# Reading a minibinder's interface with a GCN5 family N-acetyltransferase

The target, a GCN5 family N-acetyltransferase from Actinomycetota: MFDSAVAWLTAQGRTGQWGSEPFSTDPARVARVEEWAAAGGMRIAEVDGEPAGCLVVGPAMPYVTPAPEPEVYVRVLVVDRRFPGRGIGAALLERARAEAAEQGISLVRVDCYAGDDGRLVKYYESQGFTRTEPFTVGEWPGQLLEMRL

The starting binder, 75 residues long: MPEFPPFNHFDFDFSGMSEEELEEYFKKFIKSEKGPYMADMAIVAILFLYFRKNKKLSFSEALRKILEVFKKILQ

In silico complex, binder last:
Amino acid sequence: MFDSAVAWLTAQGRTGQWGSEPFSTDPARVARVEEWAAAGGMRIAEVDGEPAGCLVVGPAMPYVTPAPEPEVYVRVLVVDRRFPGRGIGAALLERARAEAAEQGISLVRVDCYAGDDGRLVKYYESQGFTRTEPFTVGEWPGQLLEMRL
Amino acid sequence: MPEFPPFNHFDFDFSGMSEEELEEYFKKFIKSEKGPYMADMAIVAILFLYFRKNKKLSFSEALRKILEVFKKILQ
């Protein structure tokens, strides 16, 4: 039995909204990163005190269909592959679901890269998401998915 | 290194990369014509994990380092 725990870490900060506008200049990109850092919007999963993954939630991306209702939108999910079989991605997505429930929000959405034979799409389906519509950003195929609470 | 699409999900192993290798990889991507705001947030998340894990930086040290990296690669 491994002795690990998934813990949530956030930066100290005020409740704030992540920007929905694309960055258009290099100075704007730096300023946006500074705002993210100050707002404490990253959720960190740890395995035995070691950082193992990150979740960021916020407004939907501008290139996807607007939601017809309030939502929690998964903007970033990063999982460190050095921790296989630990359910880190599932834990981070459960955090997003729990945040929606706490706010009385019934909809969680995510988008992902749709290439590589739909590997990421299948991953999100395994986590309880359902495909809604495909899209593209430039040459890159994407897939929008949703989960209803 | 995994393929670096402009979207929000990454799973990869960066344990064998140097800081310089990561910077060069992200510099190429962040300067592309692809959706940069999406890539920026994913890059921030990846760099945060890297500095916290591989360099053992504190939370605030990692954030400060990330800002340094962004300033460097955007110049």

The site spans target strands carrying Cys54 and Arg75 to Val79, helices carrying Arg29, Val33 and Tyr124, and an aromatic patch around Tyr113 and Trp140. The binder meets it with an N-terminal loop, a short strand and three helices. Every structure and binding outcome here is computed, not measured.

Swaps always refer to the binder. Each variant is built on, and compared with, the best design so far: the incumbent.

## Variant 1

Q: How does the H9N, Y37G, M41A, V44I variant compare with the incumbent?

A: Its predicted affinity falls short, and no reliable pose emerges. In the incumbent, binder His9 hydrogen-bonds to target Tyr124, binder Tyr37 rests on target Pro62 and Tyr63, and binder Met41 reaches target Trp18 and Val76. Shrinking all three probably strips away too much surface.

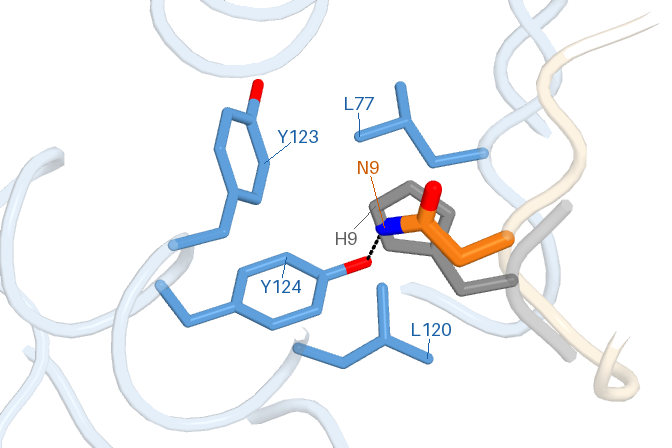
H9N near target Leu120, Tyr123 and Tyr124, with the old side chain gray, the new one orange and target residues blue. Dashes in these pictures mark polar contacts in a single prediction; the discussion ignores those that don't recur across predictions.

## Variant 2

Q: Claim: F7T, A45V and L49K make a better binder. Agree or disagree?

A: Disagree; it is predicted to bind worse, with its placement uncertain. Binder Phe7 had nestled among target Tyr113, Phe135 and Trp140, while binder Ala45 and Leu49 lay against target Cys54. Threonine cannot fill a ring's space, and lysine brings charge to a nonpolar patch; either could be costly.

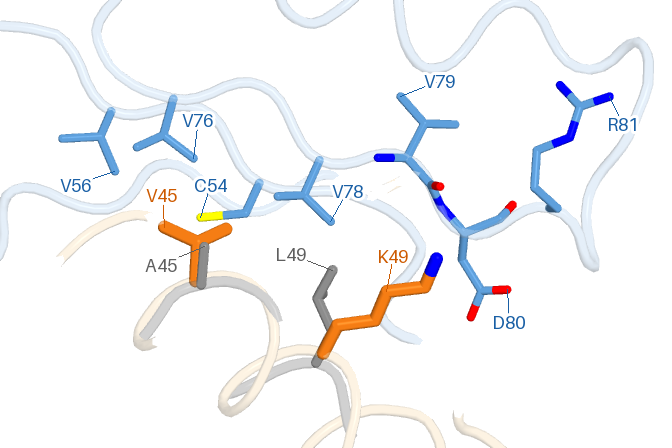
L49K and A45V near target Cys54 and Val78, with the variant overlaid on the earlier pose.

## Variant 3

Q: Do Y37F, D40E, I66A and L74M do anything to binding?

A: Not really; the prediction is neutral. Binder Phe37 trades the tyrosine's contacts for target Phe23, and binder Glu40 preserves the salt bridge to target Arg29. Binder Met74 shifts from target Arg29 toward Val30, and position 66 has no steady contact either way. The incumbent stays.

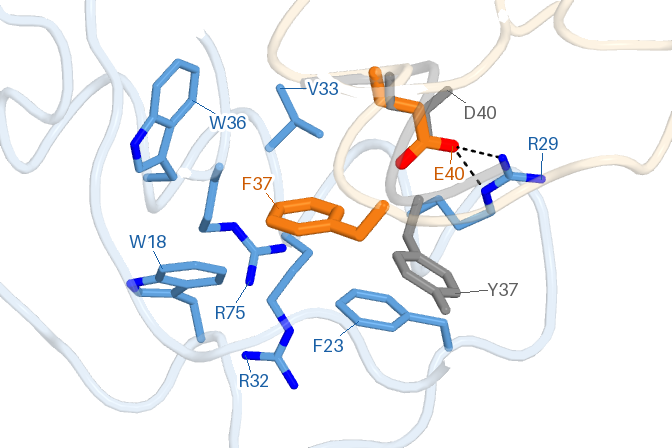
Y37F and D40E near target Phe23, Arg29 and Val33.

## Variant 4

Q: Briefly, how do E3D, F12N, K53R and F59W change binding?

A: They leave predicted binding about as is, so none is kept. Binder Arg53 adds a salt bridge to target Glu50 but remains near the like-charged target Arg82. Binder Trp59 moves from target Ala11 to Leu9 and Ile44. Binder positions 3 and 12 contribute little before or after.

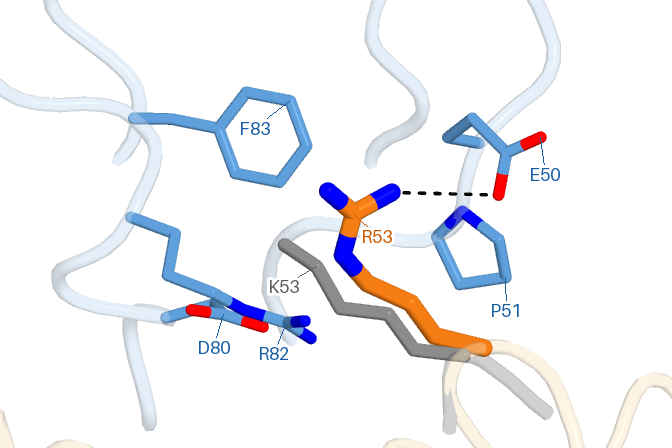
K53R near target Glu50, Asp80 and Arg82.

## Variant 5

Q: Where does the P5E, N8I, A42R, A45I variant stand against the incumbent?

A: It falls short in predicted affinity and finds no dependable pose. Isoleucine cannot make the side-chain hydrogen bonds available to binder Asn8, which had bonded to the backbone of target Val74 and Asp111. Enlarging binder Ala42 and Ala45 may also crowd target Val76 and Cys54.

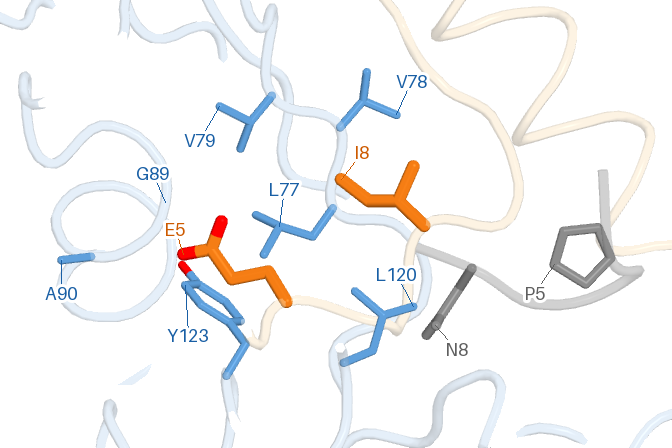
N8I and P5E with target Leu77, Leu120 and Tyr123, the variant superimposed on the earlier pose.

## Variant 6

Q: Claim: D11I, Y37V, A45F and R52I improve binding. Agree or disagree?

A: Disagree; predicted binding is worse, and the model cannot place the variant reliably. Isoleucine cannot keep binder Asp11's salt bridge to target Arg81, and position 37 loses its ring. Every enlargement of binder Ala45 so far accompanies a loss, suggesting limited room, though none comes alone.

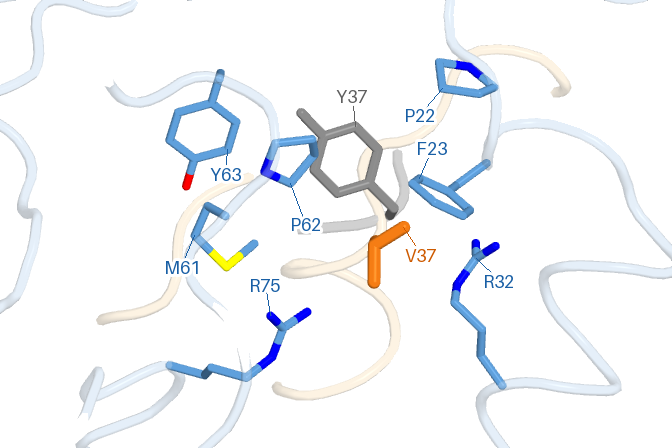
Y37V near target Pro22, Met61, Pro62 and Tyr63.

## Variant 7

Q: Do P5I, A42R and K71H affect binding at all?

A: Yes, they are predicted to weaken it, leaving the pose unresolved. Binder Pro5 had touched target Tyr113, and binder Lys71 target Val30. As in variant 5, a loop-stiffening proline goes and an arginine arrives near the nonpolar target Val76; either might be responsible.

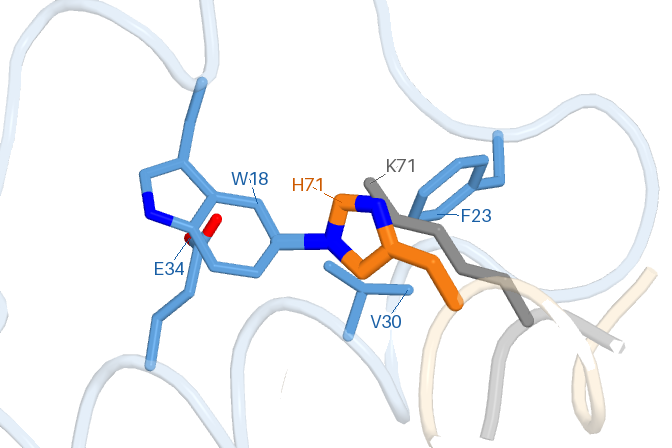
K71H near target Val30 and Glu34.

## Variant 8

Q: How do N8G, D11E, K34P and M41I change binding?

A: They boost predicted binding, and this variant becomes the incumbent. Binder Pro34 meets target Tyr63 and Val137, where lysine had no steady contact. Binder Ile41 keeps nonpolar contact with target Trp18 and Val76.

Binder Gly8 gives up asparagine's other contacts but retains the backbone bond to target Leu77, so those contacts seem dispensable. Binder Glu11 still touches target Arg81, without the salt bridge. No single swap can claim the gain.

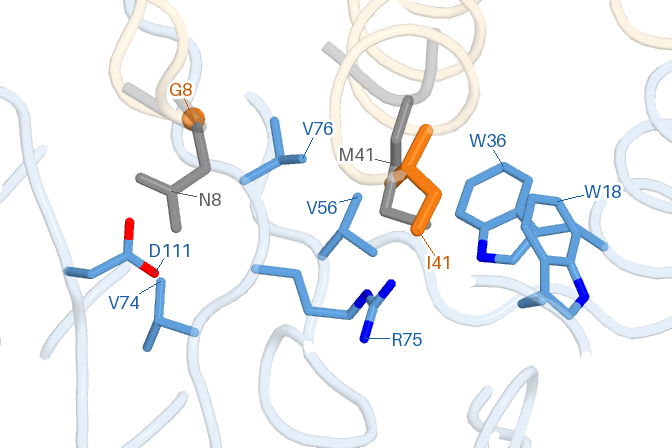
N8G and M41I near target Trp18, Arg75, Val76 and Asp111.

## Variant 9

Q: How does the S15E, P36W, M38N variant measure up?

A: It outperforms the incumbent in predicted affinity and replaces it. Binder Glu15 turns serine's hydrogen bond with target Arg82 into a salt bridge. Binder Asn38 hydrogen-bonds to both the backbone and side chain of target Arg75, which methionine did not. Binder Trp36 touches target Phe23, as proline did. The new polar pairings plausibly explain the gain.

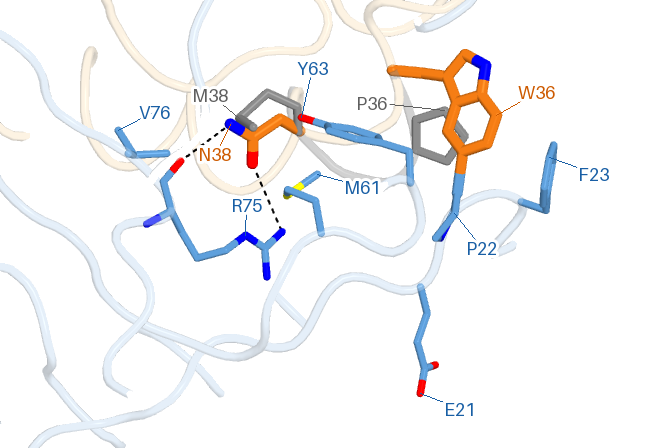
M38N and P36W near target Phe23, Met61 and Arg75.

## Variant 10

Q: Claim: the E11D, F14K, F48Y, L67M variant binds better. Agree or disagree?

A: Disagree; it is predicted to bind far worse, with no trustworthy pose. In the current incumbent, binder Glu11 forms a salt bridge with target Arg119, which the shorter aspartate may not reach. The other swaps alter binder Phe14 beside target Asp80, binder Phe48 against target Met42, and binder Leu67 against target Val33.

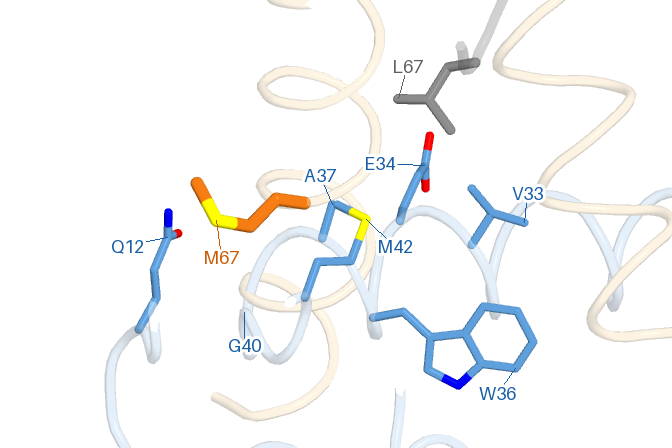
L67M near target Val33 and Glu34, with the variant overlaid on the earlier pose.

## Variant 11

Q: Do E33G, F48Y, K53V and L74I make any difference to binding?

A: Yes, they are predicted to strengthen it, giving a new incumbent. Binder Val53 keeps contact with target Pro51 and loses lysine's salt bridge to target Glu50, but it also removes a positive charge near target Arg82, which may help. Binder Ile74 moves onto target Phe23, and binder Gly33 only grazes target Val137.

Binder Tyr48 retains target Met42 and Ile44, so F48Y alone is unlikely to explain variant 10.

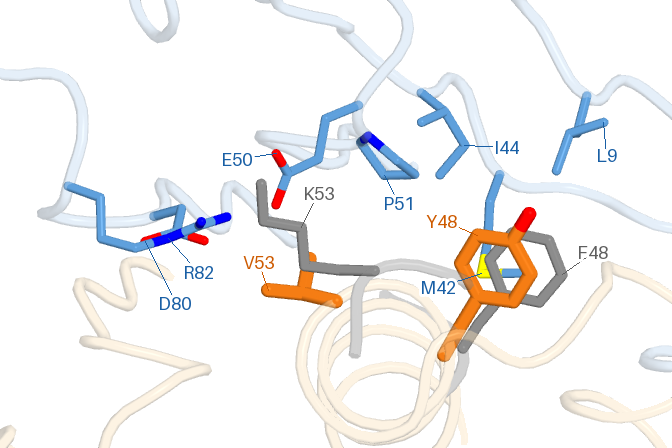
K53V and F48Y near target Met42, Ile44, Pro51 and Arg82.

## Variant 12

Q: What, in short, do F7L, H9A, S32V and W36M do to binding?

A: They erode predicted binding severely, and no clear pose survives. Binder Phe7 and His9 both lose rings that had lain among target aromatics, and alanine cannot hydrogen-bond to target Tyr124. These look costlier than changing binder Ser32, which bonds through backbone, or binder Trp36, by now only brushing the target.

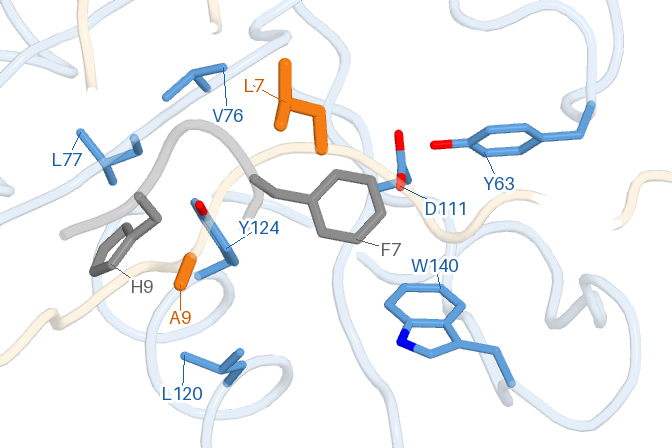
F7L and H9A near target Tyr63, Leu120, Tyr124 and Trp140.

## Variant 13

Q: How does the H9S, D13N, L63A, F70L variant compare with the incumbent?

A: It falls far short in predicted affinity, with its position undetermined. Neutralizing binder Asp13 should ease repulsion from target Asp80, but any benefit is swamped. Serine, like asparagine and alanine, probably cannot cover target Leu120 and Tyr123 as binder His9 does. Trimming binder Leu63 and Phe70 could also loosen the third helix.

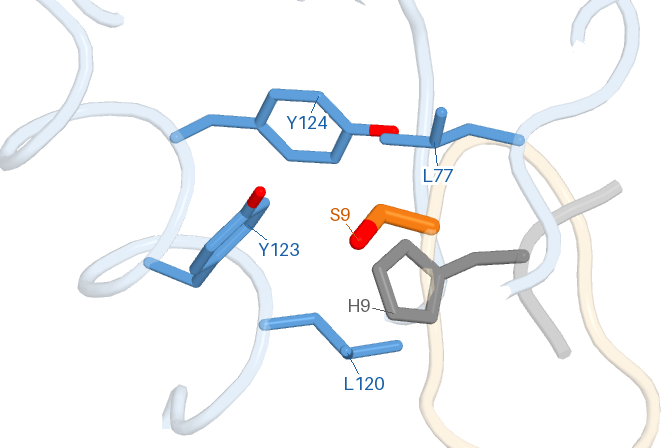
H9S near target Leu120, Tyr123 and Tyr124.

## Variant 14

Q: Claim: P5R, F7V, E11K and P34R give a better binder. Agree or disagree?

A: Disagree; predicted binding is far worse, and no pose is convincing. Binder Pro5, Phe7 and Pro34 all contact target Trp140 in the incumbent, and all are replaced. Binder Lys11 also reverses the charge facing target Arg81 and Arg119, presumably turning attraction into repulsion.

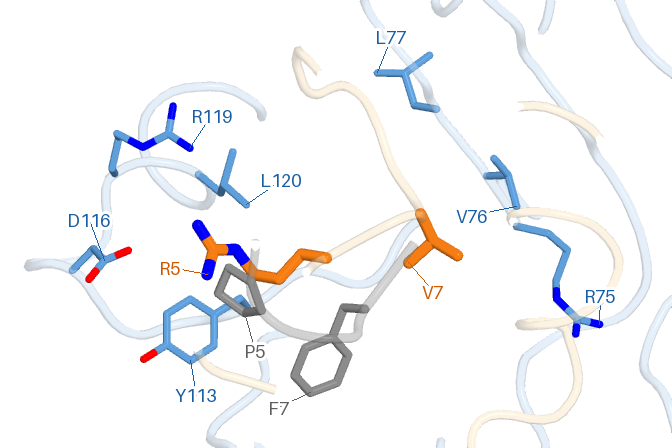
F7V and P5R with target Tyr113 and Arg119, the variant superimposed on the earlier pose.

## Variant 15

Q: Do F7L, E11Q, N38Q and I46V do anything to binding?

A: Yes, they are predicted to weaken it greatly. Of the pocket phenylalanine filled, binder Leu7 touches only target Trp140. Neutral binder Gln11 loses the salt bridge to target Arg119, and binder Gln38 keeps the bond to target Arg75's backbone but not its side chain. Binder Val46 still meets target Val78. Conservative-looking swaps can shed specific contacts.

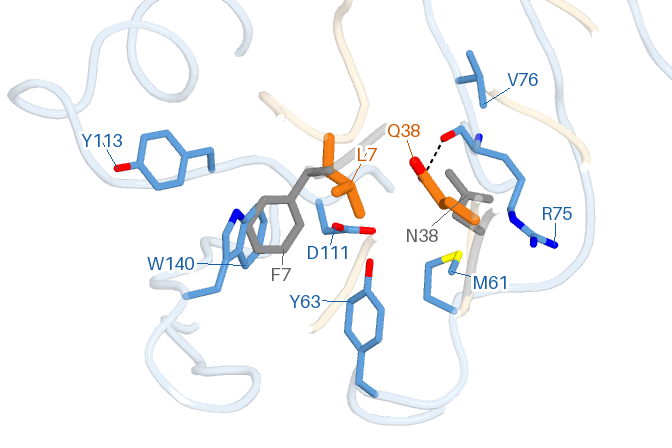
F7L and N38Q near target Arg75, Tyr113 and Trp140.

## Variant 16

Q: How, briefly, do E11D, F14I, I41A and L67Y change binding?

A: They sharply erode predicted binding. Binder Asp11 keeps its charge but misses target Arg119, suggesting that length matters too. Binder Ala41 retains target Trp18 but loses Val56 and Val76. Binder Ile14 lets go of target Val78, and binder Tyr67 of target Val33, so nonpolar contact thins across the site.

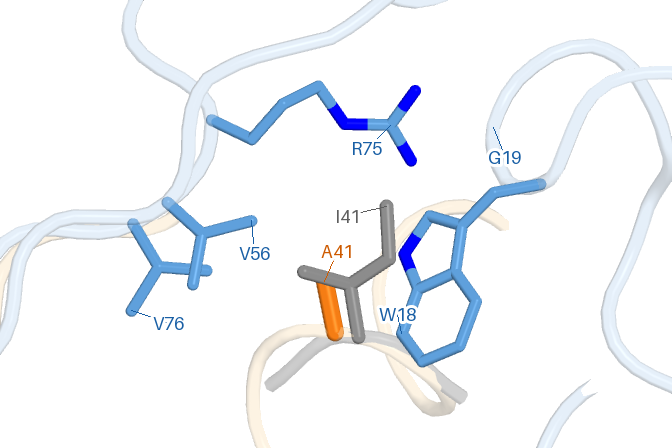
I41A near target Trp18, Val56 and Val76.

## Variant 17

Q: How does the P34Q, N38T, L67V, F70K variant fare against the incumbent?

A: It falls short in predicted affinity. Binder Gln34 keeps proline's partners, but binder Thr38 loses the hydrogen bonds to target Arg75. Binder Val67 and Lys70 both lose steady contact with the target, including its Val33. Elsewhere, binder Asp40's salt bridge to target Arg29 disappears.

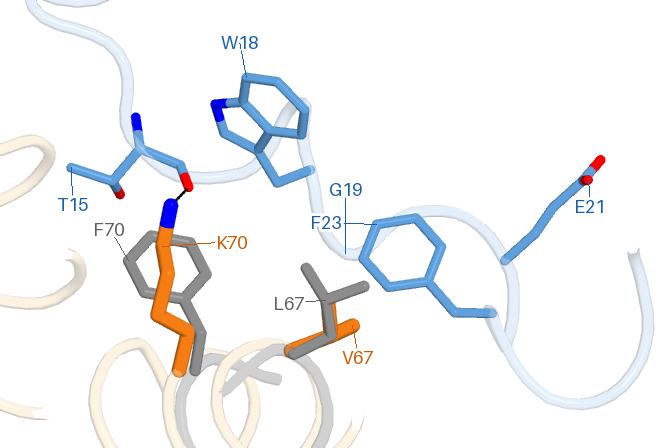
L67V and F70K with target Trp18, Glu21 and Phe23, the old binder overlaid on the new pose.

## The resulting design

Variant 11 is the overall best, carrying its own swaps and those of variants 8 and 9. Its interface is modelled with confidence, and it is predicted to bind far better than the start.

Its sequence: MPEFPPFGHFEFDFEGMSEEELEEYFKKFIKSGPGWYNADIAIVAILYLYFRVNKKLSFSEALRKILEVFKKIIQ

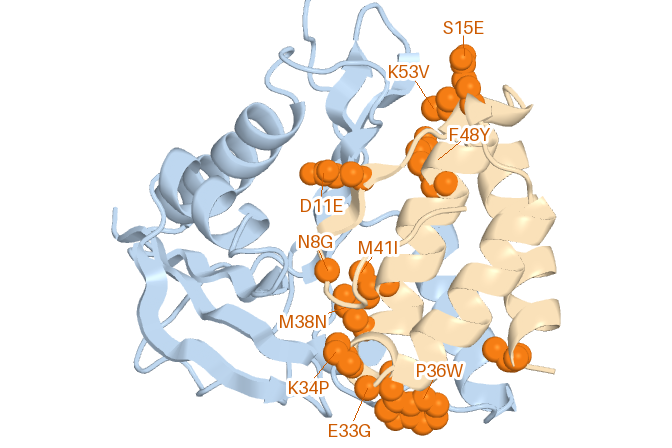
The final complex, with the target pale blue, the binder pale orange and side chains that differ from the start as orange spheres.

## What this target wants

Because swaps always come in groups, each preference is an inference. The predictions favor a binder strand paired backbone to backbone with target Leu77, Val79 and Arg81. At its start, they favor binder Phe7 in the aromatic pocket, a compact Gly8, and His9 against target Tyr124. Long acidic side chains at binder positions 11 and 15 suit target Arg119 and Arg82.

Along the binder's second helix, they favor Pro34 by target Trp140, an aromatic at 37, Asn38 bonding to target Arg75, and an acid at 40 facing target Arg29. Nonpolar bulk suits binder positions 41 and 49, with a small residue at 45 and an uncharged valine at 53. In the third helix, binder Leu67 and Phe70 cover target Val33.

They disfavor shrinking binder positions 7, 9 or 41, replacing Pro5, enlarging Ala42 or Ala45, and shortening, neutralizing or reversing the charge of Glu11.